Side-chain swaps in a minibinder for the CapF C-terminal domain

The target is the capsular polysaccharide assembling protein CapF C-terminal domain-containing protein from Planctomycetota, possibly just one domain of it.

Target sequence: MKKASEEPRVIRVHDPLQTWRDGRGWGTNPLKMTGDAEFAPGSLHVVSLKPGAVRGNHHHPDSMEWMLVCDGPAELAWMPVGETEIVRELIAADDPALFRIPPATGHAIRNLATHDITVVSFSNAREPAQVRCVPPLIAGQ

Starting binder sequence: MSEQRIKAKMERVRSLAKRLLEALENDADEEDIKAIARRLAKAANDLKREIEEEERRRRRKKKKR

Predicted starting complex, target first:
Amino acid sequence: MKKASEEPRVIRVHDPLQTWRDGRGWGTNPLKMTGDAEFAPGSLHVVSLKPGAVRGNHHHPDSMEWMLVCDGPAELAWMPVGETEIVRELIAADDPALFRIPPATGHAIRNLATHDITVVSFSNAREPAQVRCVPPLIAGQ
Amino acid sequence: MSEQRIKAKMERVRSLAKRLLEALENDADEEDIKAIARRLAKAANDLKREIEEEERRRRRKKKKR
């Protein structure tokens, strides 16, 4: 009855983004504000999502990333490239969830709350490449 | 000054994200990872509130002109 205890499991699928760009909300990169710590993520973004907004619907072919959904309720959808079944995770309002997103894993998040929610994404990669999911994992982008 | 408060909250987010990455890379227990993640979520929410308040102030001043 011995098992390899490789790692405890929390839901794991992830990433950061940078500056605010559109009308769904804004984003920021705290690494630009704080300078050059000797050990830090390559990228780190704090993103605010308006009610009903969807972000993501893409994958990063070459980087592993972490996504912390800071409040909810929210829906995370994910699907590794090459698969056909979308996994959907509901994040509760008072239980932040941390996801590790492997490379080549499509992911999207929707704010299900009636208020803005916060997402923190970070990765070793400085500028993760993005490939759009077609079709999107969550419609409404 | 609201800019200094925002900078301090960004520093806290950065510091907690660094701690979380270290814990993840060191295969820390799930309970330890969750504790750091909760602190990071709170810090991010505090930063969100400060940034959004500052954006509202700037938009109101722009509209008044």
């Amino acid at each position: 009855m011995k098992k390899a205890s490789e790692e405890p499991r929390v839901i794991r699928v992830h990433d950061p983004l940078q500056t605010w760009r559109d009308g769904r909300g804004w984003g920021t990169n705290p690494l630009k504000m704080t300078g050059d710590a000797e050990f830090a993520p390559g990228s780190l973004h704090v993103v605010s999502l308006k009610p009903g907004a969807v972000r993501g619907n893409h994958h990063h072919p070459d980087s592993m990333e972490w996504m912390l959904v800071c409040d909810g309720p929210a829906e995370l959808a994910w699907m590794p490239v090459g698969e056909t079944e979308i996994v959907r995770e509901l994040i509760a309002a008072d239980d932040p969830a941390l996801f590790r997103i492997p490379p080549a894993t499509g992911h999207a998040i929707r704010n299900l709350a009636t208020h803005d929610i916060t997402v923190v994404s970070f990765s070793n990669a400085r500028e993760p490449a993005q490939v759009r999911c077609v079709p999107p994992l969550i419609a409404g982008q | 000054m609201s800019e200094q408060r925002i900078k301090a909250k960004m520093e806290r987010v950065r510091s907690l994200a660094k701690r979380l990455l270290e814990a993840l890379e060191n295969d820390a227990d799930e309970e330890d990872i969750k504790a750091i993640a909760r602190r990071l979520a709170k810090a991010a929410n505090d930063l969100k509130r400060e940034i959004e308040e500052e954006e509202r102030r700037r938009r109101r001043k722009k509209k008044k002109r």

All structures and outcomes here are predictions from a structural model, unverified by measurement.

The first candidate, R14V+E55M, is seemingly a much weaker binder than the starting design when modelled with the target. In the binder's first helix, R14 lies against target L31 and T34, while E55 in the second helix has no lasting partner. The candidate cannot be placed reliably, so contacts offer no explanation, and the starting design remains the working design.

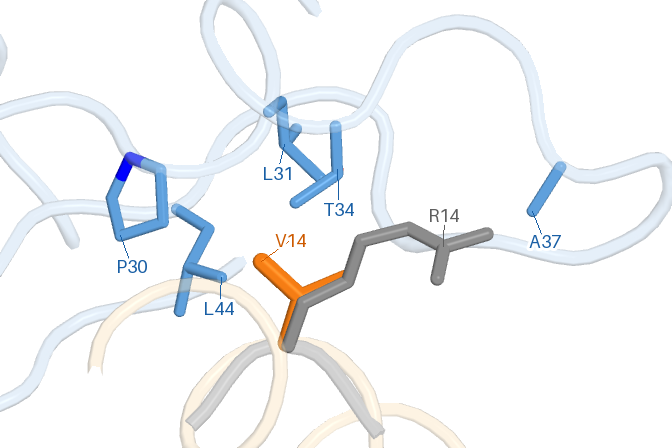
R14V laid onto the starting pose near target L31 and T34, with the old side chain gray, the new one orange and target residues blue. Here and below, any dashes link polar atoms that lie close in one sampled model; some don't hold up in repeat predictions, and the text doesn't count them.

Should the binder carry R14V+L21Y+N45V+I51T, its predicted affinity rises sharply. V14 meets target P30, L31 and F39, a nonpolar patch that plausibly suits valine better than arginine. Y21 keeps leucine's contacts with target P41 and F122 and extends to A40. In the second helix, V45 gives up a hydrogen bond to target T118, and T51 lets go of target W26. The binder also shifts, bringing its K18 and K48 into salt bridges with target D36 and D116. No swap can take sole credit, and all four enter the working design.

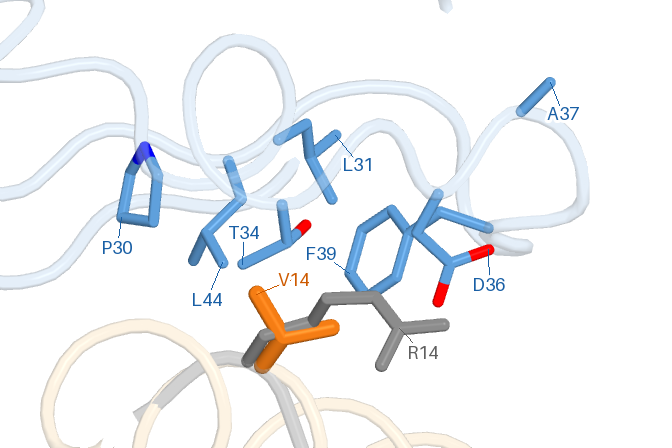
R14V among target P30, L31, T34 and F39.

With K7L+L40I applied, binding is presumably much reduced. Position 7 in the first helix trades target M33 for T34. In the second helix, I40 keeps target L68 and adds V120, while binder Y21 moves from target F122 to W66. Isoleucine branches closer to the backbone than leucine and may disturb the fit, though the contacts do not explain so large a fall. Neither swap is kept.

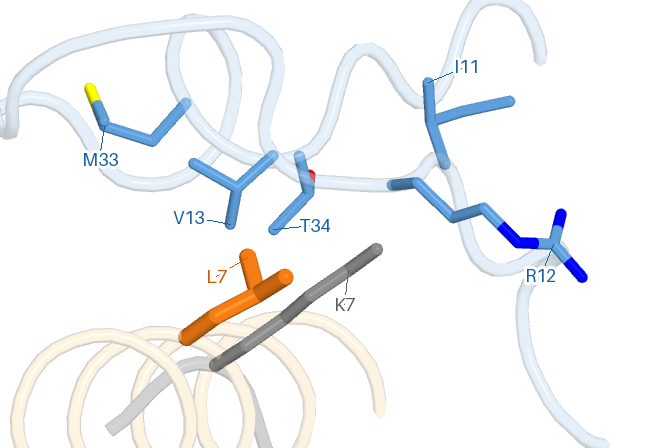
K7L beside target M33 and T34.

With I6N+L24E+L40I+E55S, the binder likely ranks far below the working design. The model finds no dependable complex. Binder L24 normally sits against target W66, L98 and F122, where burying a glutamate's charge should be costly. The other swaps also put contacts at risk, including that of I6 with target L17 and the salt bridge from E55 to target R21. The set is dropped.

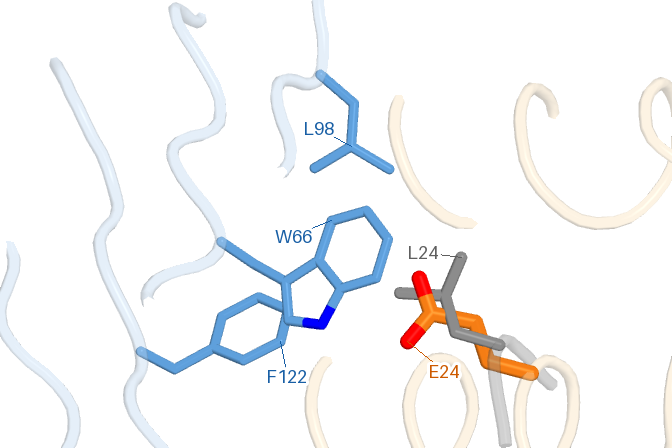
L24E laid onto the working design's pose, facing target W66, L98 and F122.

The L40W+A44L+L47E+E54S candidate is seemingly a far weaker binder, and its position on the target is uncertain. Binder L40 and A44 face the target strands bearing L68, T118 and V120. Enlarging both may crowd that surface, while E47 adds a charge near target T28. The working design stands.

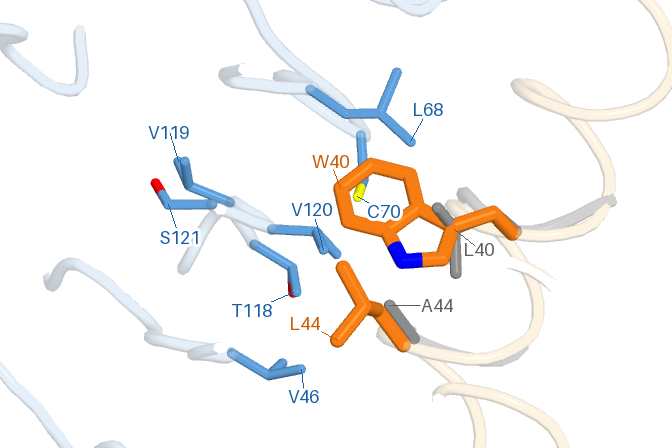
L40W+A44L laid onto the working design's pose, by target L68, T118 and V120.

Should the binder carry E3K+K7R+L47W+E52I, its affinity is expected to fall. W47 spreads across target W26, T28 and V46, and R7 hydrogen-bonds to the backbone of target M33. However, the first helix loses its hold on target P16, L17, T34 and P30. Those losses may outweigh the new contacts, and the swaps are discarded.

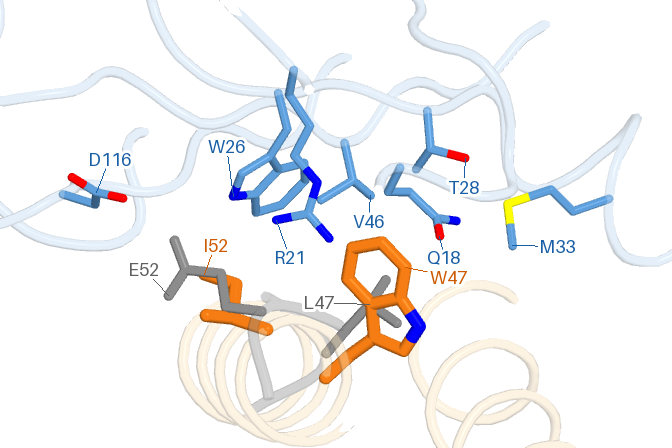
L47W+E52I near target W26, T28, V46 and D116.

With V14M+L40A applied, binding is presumably greatly reduced. No trustworthy arrangement emerges. Methionine may be too long for the space V14 fills among target P30, L31 and F39, and alanine may leave a gap over target L68. Neither swap goes forward.

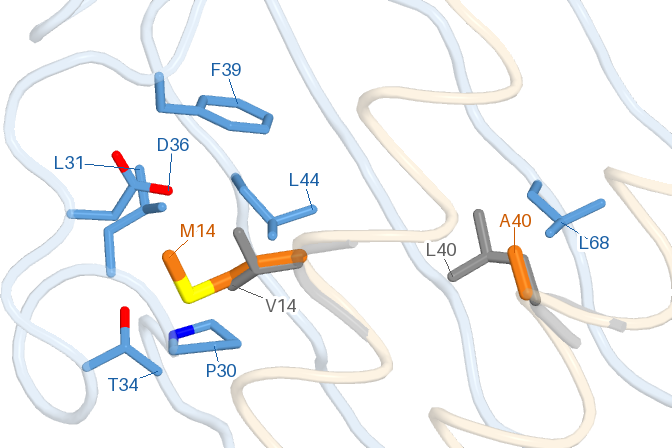
V14M+L40A laid onto the working design's pose, with target P30, L31, F39 and L68.

With K48R+E55M, the binder likely ranks above the working design. R48 stays against target W26 and S48 and hydrogen-bonds to T118, although lysine's salt bridge to target D116 disappears. Arginine's flat, hydrogen-bonding tip plausibly suits this mix of aromatic and polar neighbours. M55 gives up a hydrogen bond to target T19 and the salt bridge to R21, so these appear dispensable. Both swaps are kept. The working design now holds both swaps from the first candidate, which shows how much an outcome depends on the surrounding sequence.

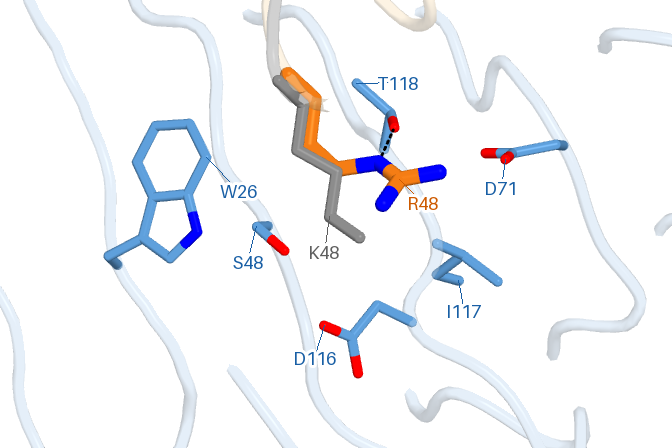
K48R among target W26, S48, D116 and T118.

The V14A+Y21L+R38K+V45N candidate is seemingly a weaker binder. A14 no longer reaches target P30, L31 or F39, L21 loses target A40, and K38 lacks arginine's salt bridge to target D95. N45 hydrogen-bonds to target T118 and the backbone of C70, apparently without making up for the losses. The working design is unchanged.

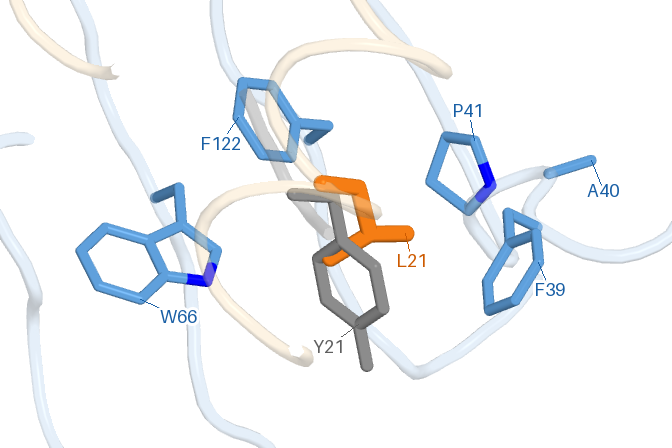
Y21L beside target A40, P41 and F122.

Should the binder carry K42R+A44G+E52D+K63G, its predicted affinity rises. Positions 42 and 63 have no lasting target contact before or after. D52 hydrogen-bonds to target W26, though it remains near the like charge of D116. The binder shifts, and its L40, A41 and V45 gain contact with target V120, L68 and C70, respectively. Removing the methyl group at 44 may let the second helix settle closer, but that swap is not tested alone. All four join the working design.

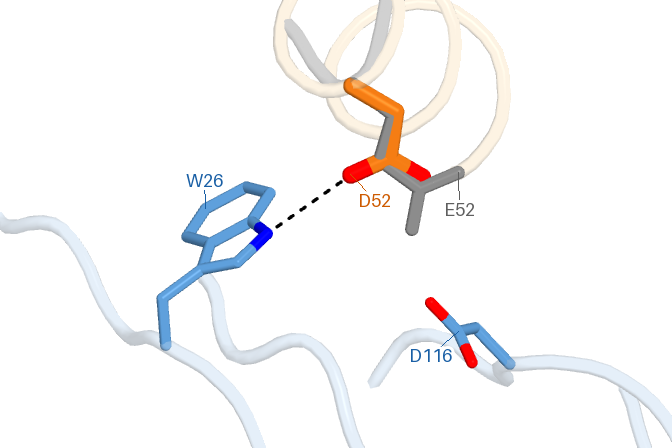
E52D near target W26 and D116, with the old binder laid onto the new pose.

With L20I+E30T+R38L+L40F applied, binding is presumably far weaker. The model cannot settle on a complex. Binder E30 and R38 have no stable partners at this stage, which points toward the leucines: L20 rests on target L98 and F122, and L40 on target L68 and V120. Both replacements are nonpolar, so shape may be the difficulty. The set is rejected.

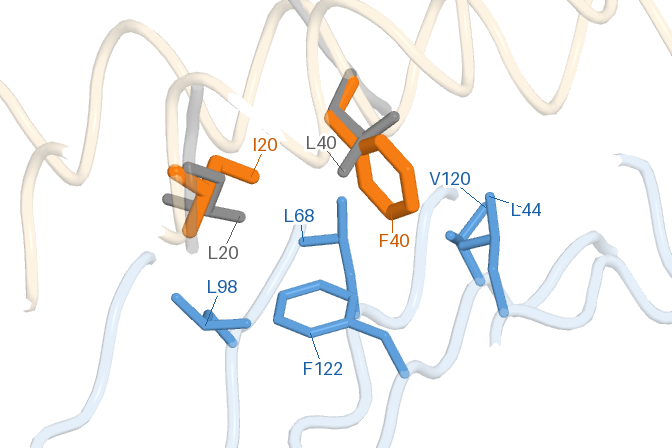
L20I+L40F laid onto the working design's pose, against target L68, L98, V120 and F122.

With M10L+K34M+L47K+R48M, the binder likely ranks far below the working design. Its placement is unreliable. By now binder R48 forms a salt bridge to target D71 and hydrogen bonds to T118 and the backbone of D116, which methionine cannot reproduce. K47 also puts a charge by target V46, and L10 alters the side chain covering target P30 and M33. None is retained.

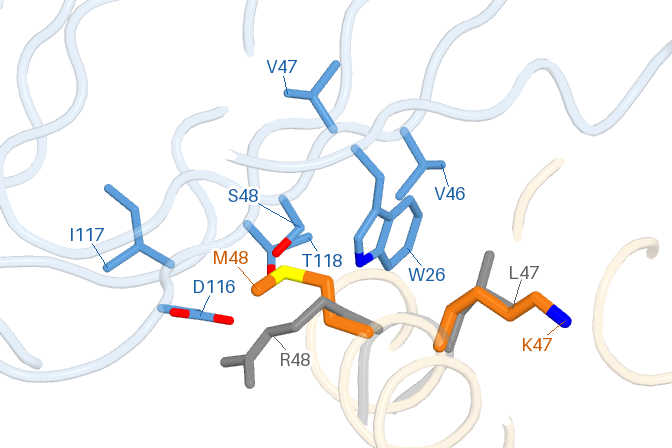
L47K+R48M laid onto the working design's pose, near target W26, V46, D116 and T118.

The K18Y+L20M+D27I+G44Y candidate is seemingly a much weaker binder, with no credible docked structure. Tyrosine at 44 may not fit where glycine approaches target T118 and V120. The swaps at 18 and 20 could also upset contacts with target F39, L98 and F122. The working design stays as it is.

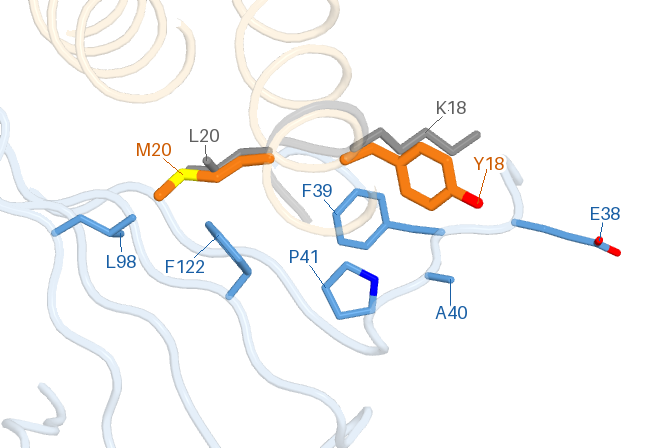
K18Y+L20M laid onto the working design's pose, by target F39, L98 and F122.

Should the binder carry K34R+L40V+V45L+R48Q, its affinity is expected to fall steeply. The complex is too uncertain to inspect. Glutamine at 48 is shorter than arginine and lacks the charge to pair with target D71. V40 may underfill the space at target L68 and V120, and L45 may crowd target C70. These swaps are set aside.

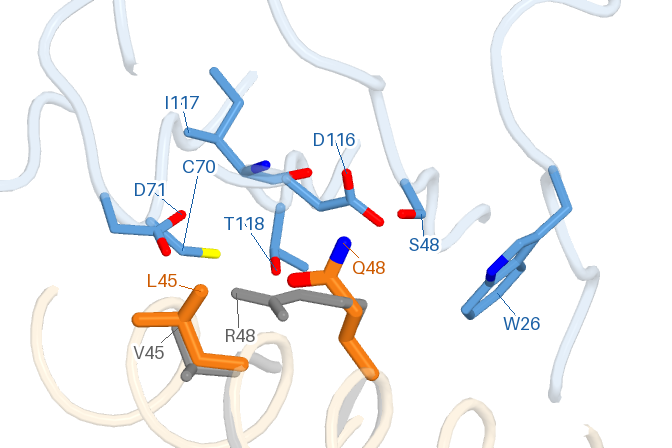
V45L+R48Q laid onto the working design's pose, near target C70, D71, D116 and T118.

With Y21L+V45N applied, binding is presumably much reduced. Restoring these two starting residues leaves the binder without a convincing placement. This suggests that the working design relies on Y21 against target A40, P41 and F122, on V45 against target C70 and D71, or on both. The same reversals cost less in an earlier candidate with other swaps, so their effect seems to depend on context. Y21 and V45 stay.

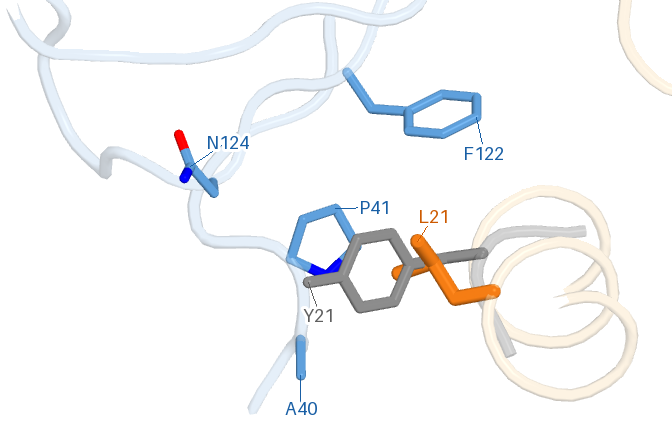
Y21L laid onto the working design's pose, beside target A40, P41 and F122.

With K34N+L47Q, the binder likely ranks below the working design. Position 34 has no lasting target contact either way. Q47 stays against target V46 and adds a hydrogen bond to T28 as the binder shifts. That bond may not repay the cost of partly burying a polar amide. Neither swap is kept.

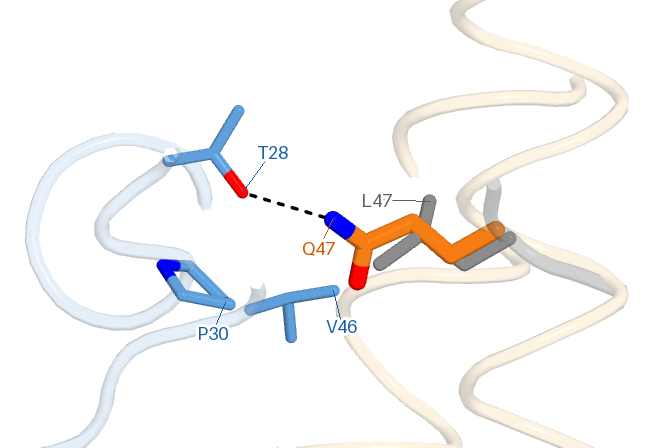
L47Q beside target T28, P30 and V46.

The best design overall carries R14V+L21Y+K42R+A44G+N45V+K48R+I51T+E52D+E55M+K63G. It is predicted to bind far better than the starting design, and its interface is modelled with confidence.

Final binder sequence: MSEQRIKAKMERVVSLAKRLYEALENDADEEDIKAIARRLARAGVDLRRETDEEMRRRRRKKGKR

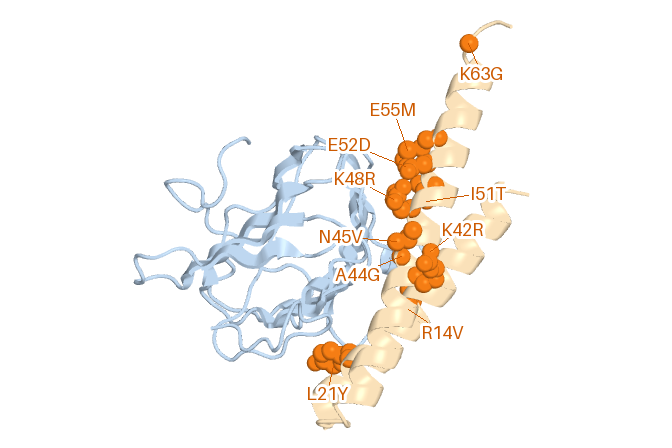
The whole final complex, with the target pale blue, the binder pale orange and side chains that differ from the start as orange spheres.

Against this target, the predictions favor a closely fitted, largely nonpolar face. On the binder's first helix, that means M10 and a compact V14 by target P30, L31 and M33, A17 and K18 by target F39, an aromatic Y21 over target A40, P41 and F122, and leucines at 20 and 24 on the patch around target L98 and F122. On the second helix, they favor L40 over target L68 and V120, little bulk at 41 and 44, V45 by target C70, and L47 by target V46. Arginine at 48 supplies the main polar anchor, reaching target D71, D116 and T118, while T51, D52 and M55 surround target W26.

The predictions disfavor charge at binder position 24, polar residues or tryptophan at 47, large side chains at 44, loss of the positive charge at 48, and every replacement tried for L40. Because each swap comes with others, these preferences are inferences from combinations. An added hydrogen bond or a broader contact is not enough by itself to improve predicted binding.